An arginine near the amino terminus of the target, a bacterial DUF2200 family protein, is the most distinctive residue of the site: both side chains and backbone of a 64-residue minibinder gather around it. All structures and effects described here are predictions from a structural model, plausible but not verified by measurement.

Target sequence: MDRNGRIYDTAFADVYPLYVAKAERKGHTRAEVDTVITWLTGYDDARLADHLAARTSFRDFFAAAELNPRASLVTGVICGVRIEELDDELMQQIRRLDKLVDEVARGRAMSKVLREG

Starting binder sequence: PTIETLFAEVRKEGIPLSIFEIQDIVNKYGKGEGPELTDREFRTIMRKIRKLGEAKAAAEAAAQ

A model of the two together, with the target as the first chain:
Amino acid sequence: MDRNGRIYDTAFADVYPLYVAKAERKGHTRAEVDTVITWLTGYDDARLADHLAARTSFRDFFAAAELNPRASLVTGVICGVRIEELDDELMQQIRRLDKLVDEVARGRAMSKVLREG
Amino acid sequence: PTIETLFAEVRKEGIPLSIFEIQDIVNKYGKGEGPELTDREFRTIMRKIRKLGEAKAAAEAAAQ
């Protein structure tokens, strides 16, 4: 198992509260975090809740997702890594989610976060 | 201890790092490839995580 397997085998539910805390610390909401998650993955709120309760791994969470066609527009640098230069699709998807949450926490307009315009 | 235990501790302490900042530290100081960390690895990784979190919190406070 490669080093990336540790994050891939992590339950999404163990990290989701960190995303929420990051946004809330900056005055943003859990609902905004849920919006970017559901936008990226194609899940509705019920399916997101099911994955959290089931402690679905990141690997399986993204494997079951129907990625937004605009996910490829989520580019740029997050934590020193340029998303579009990654070879591993699963890592790319996780990085995109982290980027989206970071944009929410920074107060970027939701229409811009969701690449609507 | 496991990566799962690591994330639980980070959440408990309210450390303001992304999953990738945490994972980069794990990759740098964790020798194995599975979810297990030795006690020494866990302590080293948590120390690095806390230090980076303190630096980020200080930088954010200075920017306010």

This arginine, target R6, lies beside a nonpolar stretch formed by target I7, V15 and L18. The binder's first helix runs along that stretch and passes the oppositely charged target pair D14 and R55. Its second helix reaches a patch around target M91 and I94, and the loop that follows hydrogen-bonds to R6. Each candidate is made from the best design so far and compared with it.

The first candidate is E4R+Q23F. Binder E4, in the first helix, forms a salt bridge with target R55 but sits near the like charge of D14, while binder Q23, in the second helix, hydrogen-bonds to the target's R3 backbone and touches I7. For binding to the target, E4R+Q23F is predicted to be strongly beneficial, and both changes are carried forward. The new arginine lies against target D14 and R55, the phenylalanine covers target R6, I7 and T10, and binder V26, N27 and G30 gain hydrogen bonds to R6. The ring may help seat that target arginine, although the contributions of the two changes cannot be separated.

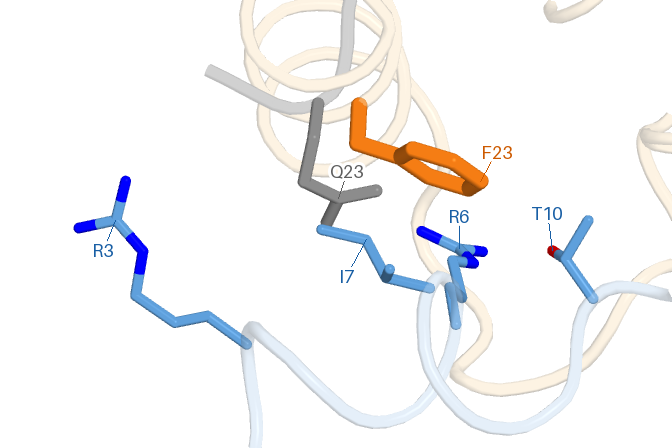
Q23F with target R3, R6, I7 and T10; in the close-ups, the old side chain is gray, the new one orange and the target's residues blue. In every panel, a dashed line is a polar contact in that particular model; only those that persist from model to model count as bonds in the text.

F20M+I22V alters the second helix, where binder F20 nestles among target C79, M91, I94, R95 and D98, and binder I22 grazes target L18. The resulting interface is likely much worse than that of the best design so far, and the pair is dropped. Methionine reaches only target I7, M91 and R95, valine makes no lasting contact, and the newly gained hydrogen bonds to target R6 disappear. A flexible methionine probably fills the patch less well than a flat ring, though the smaller valine may also contribute.

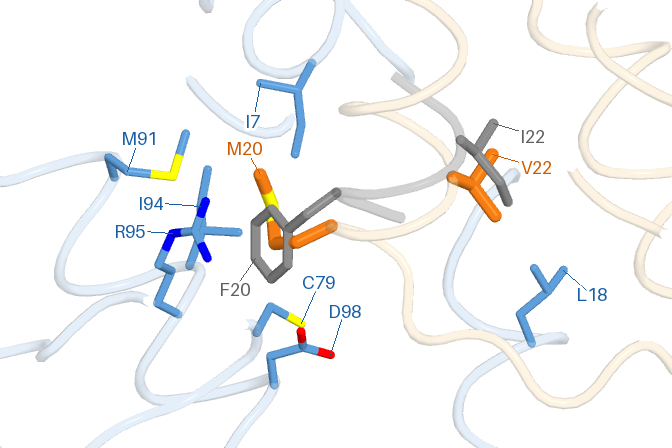
F20M+I22V with target I7, L18, C79, M91, I94, R95 and D98.

R4E+N27D replaces binder R4, which lies against target D14 and R55, and binder N27, which hydrogen-bonds from the second helix to target R6 and the R3 backbone. The predicted result is a large decrease in binding, so neither change is kept. The glutamate regains its salt bridge with target R55, and the aspartate pairs with target R3 and R6. These attractions may be outweighed by repulsion from target D14 and the loss of binder V26's backbone hydrogen bond to R6.

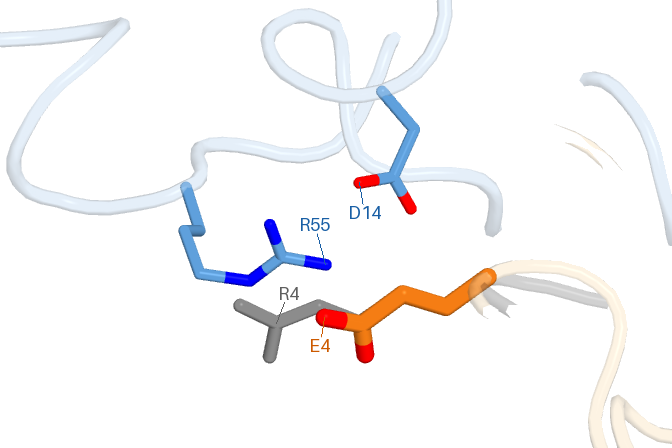
R4E with target D14 and R55.

G30A adds a methyl group in the loop after the second helix, where the glycine backbone hydrogen-bonds to target R6. With this change, binding is expected to stay about level with the best design so far, and glycine is retained. Alanine only brushes R6, and binder I3 and V26 each lose an interaction with it. These particular contacts therefore seem dispensable.

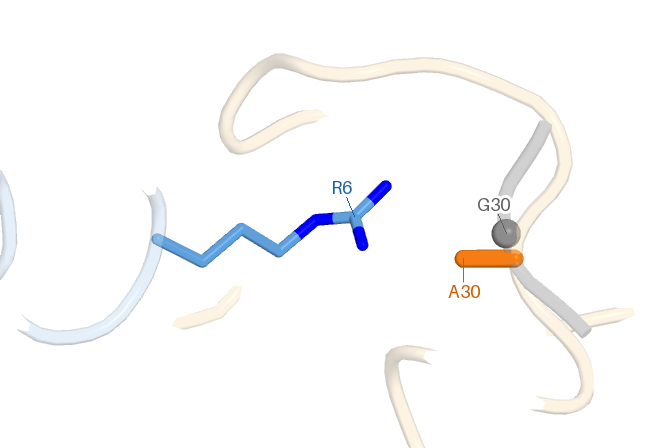
G30A with target R6.

F7K puts a charge in the first helix, where binder F7 rests on target V15 and L18. The computed effect on binding is a large reduction, and the candidate is set aside. The binder can no longer be placed reliably, so no new contacts can be described. A likely cause is the cost of removing water from a charged amine beside nonpolar side chains.

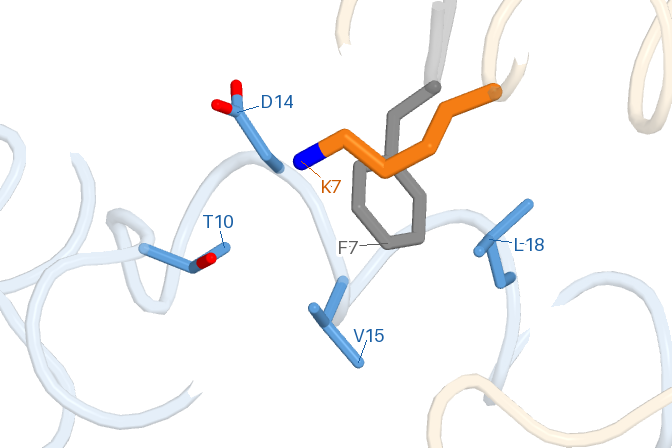
F7K with target T10, D14, V15 and L18.

R4D substitutes a short acid for the binder arginine that contacts target D14 and R55. The binder's modelled hold on the target is much looser, and arginine stays. Aspartate forms a salt bridge with R55 but also sits near D14, as glutamate does, and binder V26 loses its hydrogen bond to target R6. Because this change is made alone, it gives the clearest indication that an acid here costs more than its salt bridge returns.

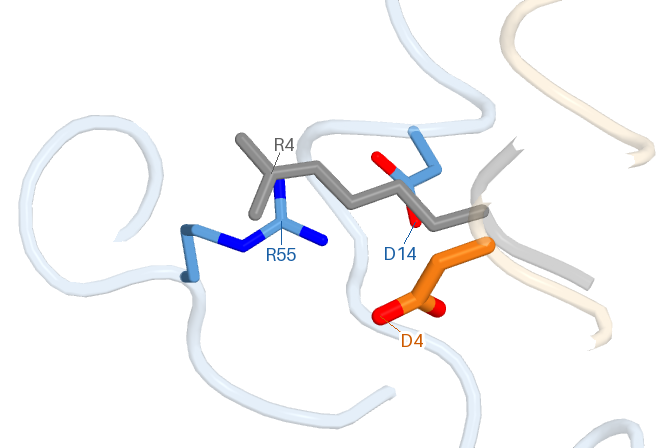
R4D with target D14 and R55.

F7L exchanges the binder ring on target V15 and L18 for a smaller, branched side chain. For binding, F7L is predicted to be beneficial, and it is carried forward. Leucine sits against target D14 instead of the two nonpolar residues, a shift that does not itself explain the gain. Taken with F7K, the result suggests that the position suits a nonpolar residue but has no need of a ring.

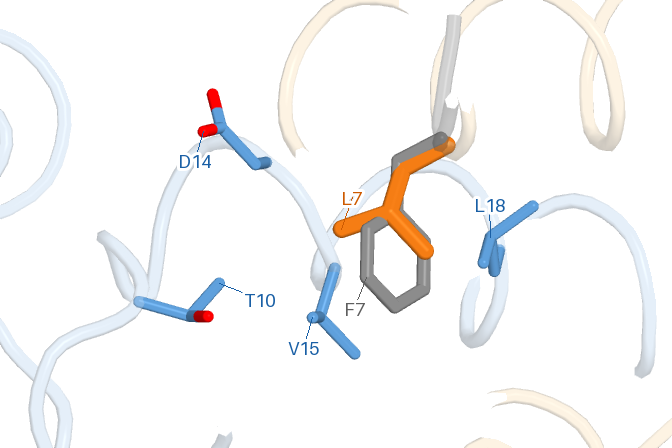
F7L with target T10, D14, V15 and L18.

In F23L+E60D, the residues replaced are binder F23, which covers target R6, I7 and T10, and binder E60, which forms a salt bridge from the third helix to target K26. This interface is likely far worse than that of the best design so far, and the candidate is discarded. Leucine keeps R6 and I7 but misses T10, aspartate has no stable partner, and binder I3 and G30 lose their interactions with R6. Both replacements are smaller, so lost reach at either position could be responsible.

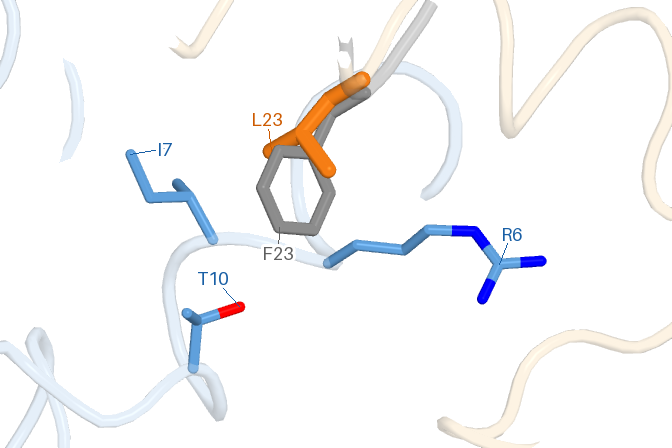
F23L with target R6, I7 and T10.

G30A is next tried in the design carrying L7, again replacing the glycine whose backbone bonds to target R6. The predicted change in binding is essentially none, and glycine remains. Alanine once more only skims R6, while the contact of binder I3 with R6 and the salt bridge from binder E60 to target K26 lapse. The loop appears to tolerate a methyl group without profiting from it.

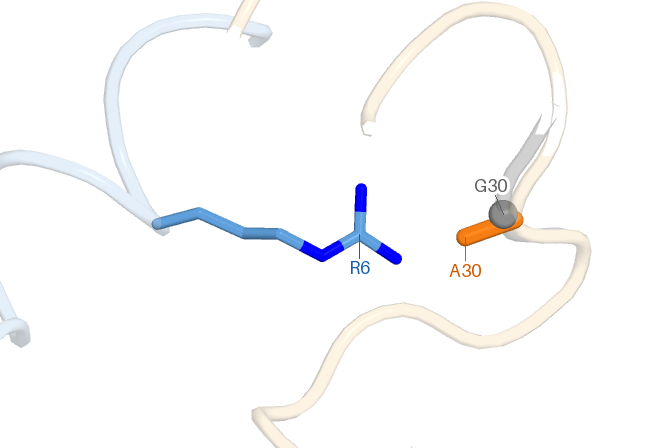
G30A beside target R6.

N27D+G32D introduces acids at binder N27, which hydrogen-bonds to target R3 and R6, and at binder G32, whose backbone bonds to R6 from the loop. With both in place, binding is expected to decrease, and they are not adopted. Binder D27 makes a salt bridge with R6 but lacks the bond to the R3 backbone, while binder D32 preserves the loop's hydrogen bond. Unlike asparagine, aspartate has no side-chain hydrogen-bond donor, which may matter here, as may the loss of glycine's flexibility.

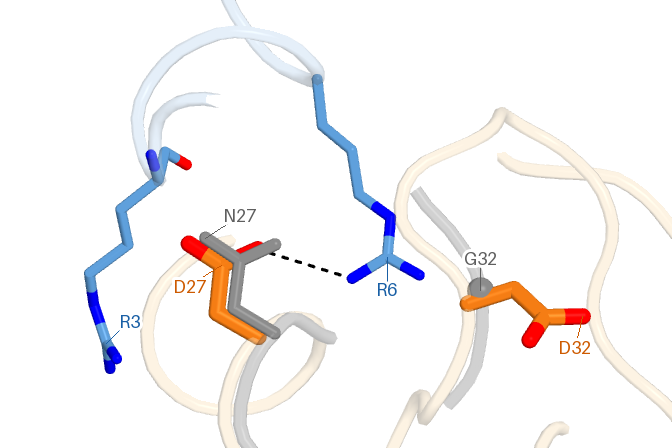
N27D+G32D with target R3 and R6.

F20D+E36W changes the binder ring lodged by target M91, I94 and R95, together with a loop glutamate at the fringe of target R6. The predicted effect on binding is a large reduction, and the best design so far is unchanged. No dependable arrangement of the complex emerges. A small acid is probably a poor match for this largely nonpolar patch, in keeping with the F20M candidate, although neither candidate isolates position 20.

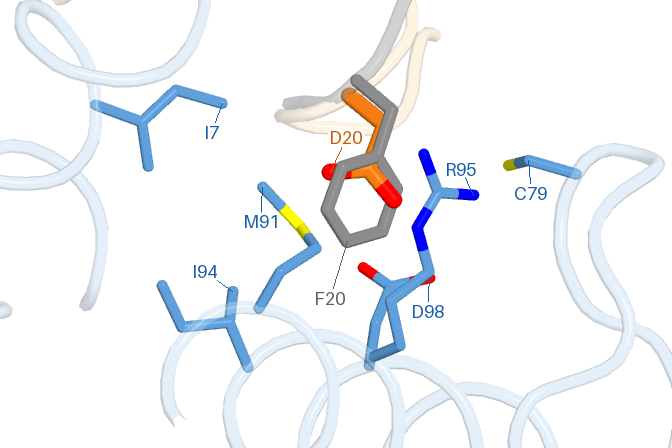
F20D, laid onto the earlier design's pose, with target I7, C79, M91, I94, R95 and D98.

P16D+I19F involves binder P16, a loop residue in marginal contact with target R25, and binder I19, which meets target V15 from the second helix. The hold on the target is predicted to be much looser, and both changes are dropped. Yet aspartate gains a salt bridge with R25, and phenylalanine spreads across target I7, V15, Y19, F58 and I94. These added contacts do not explain the result. The ring may crowd binder F20, which loses target C79, or the loop may depend on proline's rigidity.

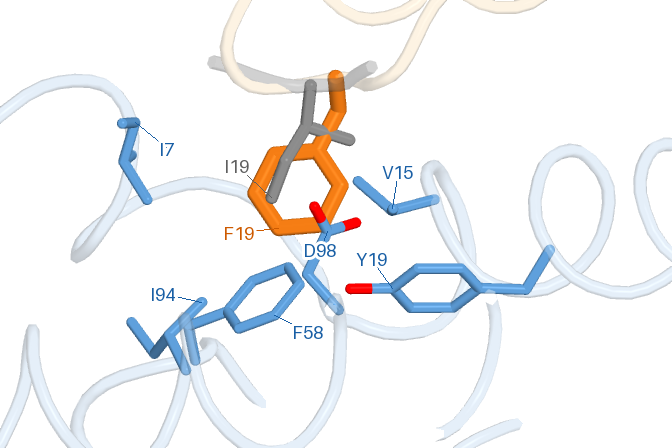
I19F with target I7, V15, Y19, F58, I94 and D98.

R4M+F23W removes the charge of binder R4, which at this stage forms a salt bridge with target D14 and touches R55, and enlarges the ring on target R6, I7 and T10. For binding, the pair is predicted to be strongly detrimental, and it is not kept. Methionine touches D14 without pairing with its charge. Tryptophan meets the same residues as phenylalanine, but binder I3, N27 and G30 lose interactions with R6. The missing salt bridge, the extra bulk beside R6, or both may account for the loss.

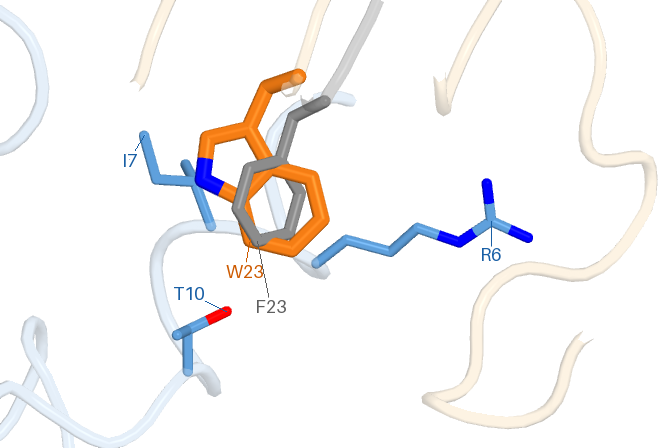
F23W with target R6, I7 and T10.

S18A+D24L replaces binder S18, a loop residue that lightly contacts target C79 and D98, and binder D24, a second-helix residue with no persistent target contact. The interface is likely worse than that of the best design so far, so the original residues stay. Alanine settles against D98 and leucine finds no partner, while binder F20 loses target I94 and binder N27 loses its bond to target R6. New packing on target L18 suggests a shift of the binder that does not repay these losses.

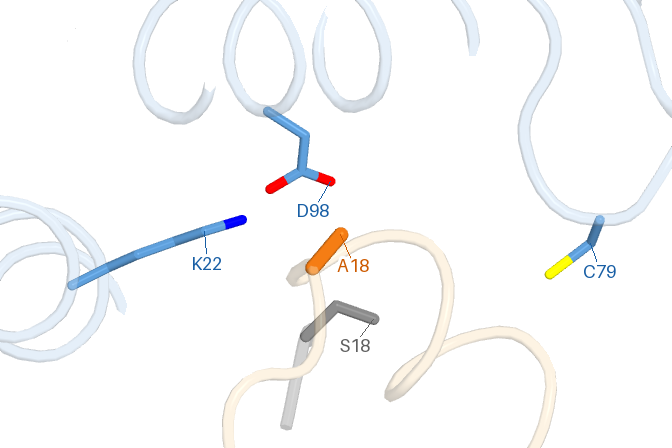
S18A with target K22, C79 and D98.

R11H+G14N alters binder R11, which lies on target P17 and L18 from the first helix, and binder G14, which just reaches target R25 from the adjoining loop. The predicted result is an increase in binding, and both changes are carried forward. Histidine keeps the contacts with P17 and L18, asparagine lies along R25 and hydrogen-bonds to it, and binder V10 picks up L18. The salt bridge from binder E60 to target K26 is lost. The new bond to R25 is a plausible source of the gain, but neither change is tested alone.

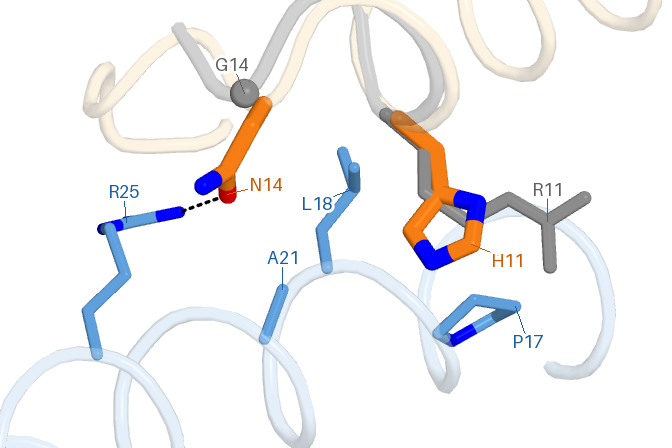
R11H+G14N with target P17, L18, A21 and R25.

I15T places a smaller, polar side chain at a binder loop position that has only glancing contact with target R25. With this change, binding is expected to decrease sharply, and isoleucine is retained. The binder's placement becomes uncertain, which so slight an original contact does not explain. Isoleucine may instead support the binder's own fold between the first two helices.

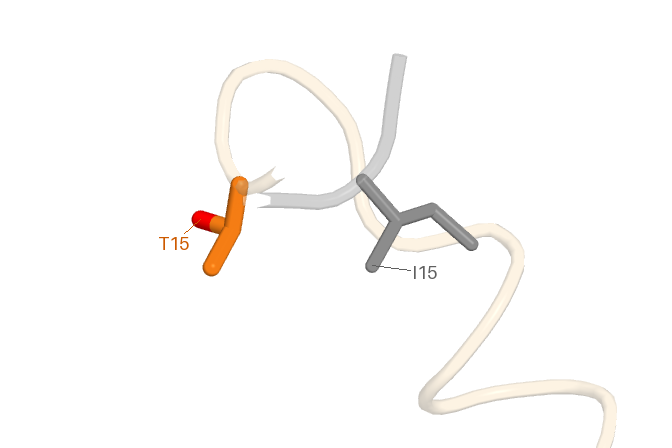
I15T, with no target residue near enough to be drawn.

R4M+G32Y replaces the binder arginine that pairs with target D14 and touches R55, along with a loop glycine bonded through its backbone to target R6. The computed effect on binding is a reduction, and the candidate is set aside. Tyrosine preserves the backbone bond, whereas methionine keeps only packing against D14. Both R4M candidates are consistent with a useful positive charge at this position, though each carries a second change that could share the cost.

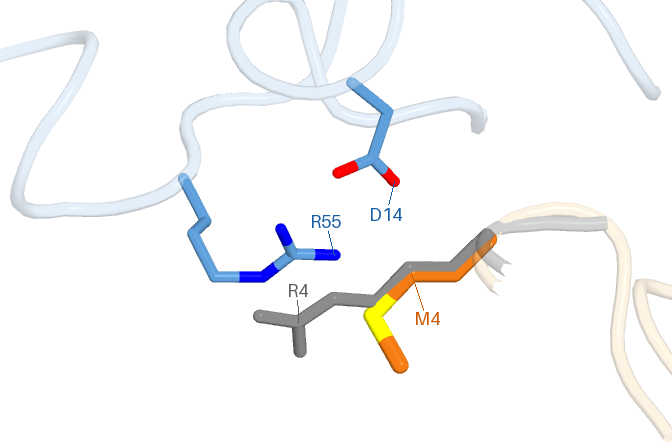
R4M with target D14 and R55.

The best design overall carries E4R+F7L+R11H+G14N+Q23F. It is predicted to bind far better than the starting design, and its interface is modelled with confidence.

Final binder sequence: PTIRTLLAEVHKENIPLSIFEIFDIVNKYGKGEGPELTDREFRTIMRKIRKLGEAKAAAEAAAQ

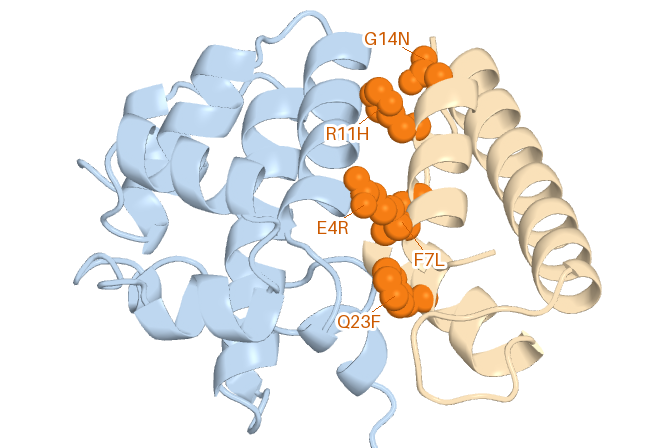
The whole final complex, with the target pale blue, the binder pale orange and the side chains that differ from the start as orange spheres.

Against this target, the predictions favor a binder with two phenylalanines on its second helix, F20 in the patch around target M91 and I94, and F23 over target R6, I7 and T10. Around R6, they favor a neutral amide at binder position 27 and a loop that offers backbone hydrogen bonds, with either glycine or alanine at position 30. Along the binder's first helix and the next loop, the preferred residues are arginine at 4 and leucine at 7, both by target D14, and the combination of histidine at 11 on target P17 and L18 with asparagine at 14 on target R25.

Single changes in the binder argue against an acid at position 4, lysine at 7 and threonine in place of I15. Paired changes argue, less directly, against removing the ring at 20, shrinking or enlarging the one at 23, adding one at 19, or placing an acid at 27. Although the site is rich in arginine, every candidate that adds an acid pairing with one is predicted to bind less well, so the predictions favor well-fitted nonpolar side chains and neutral hydrogen-bond partners over added negative charge.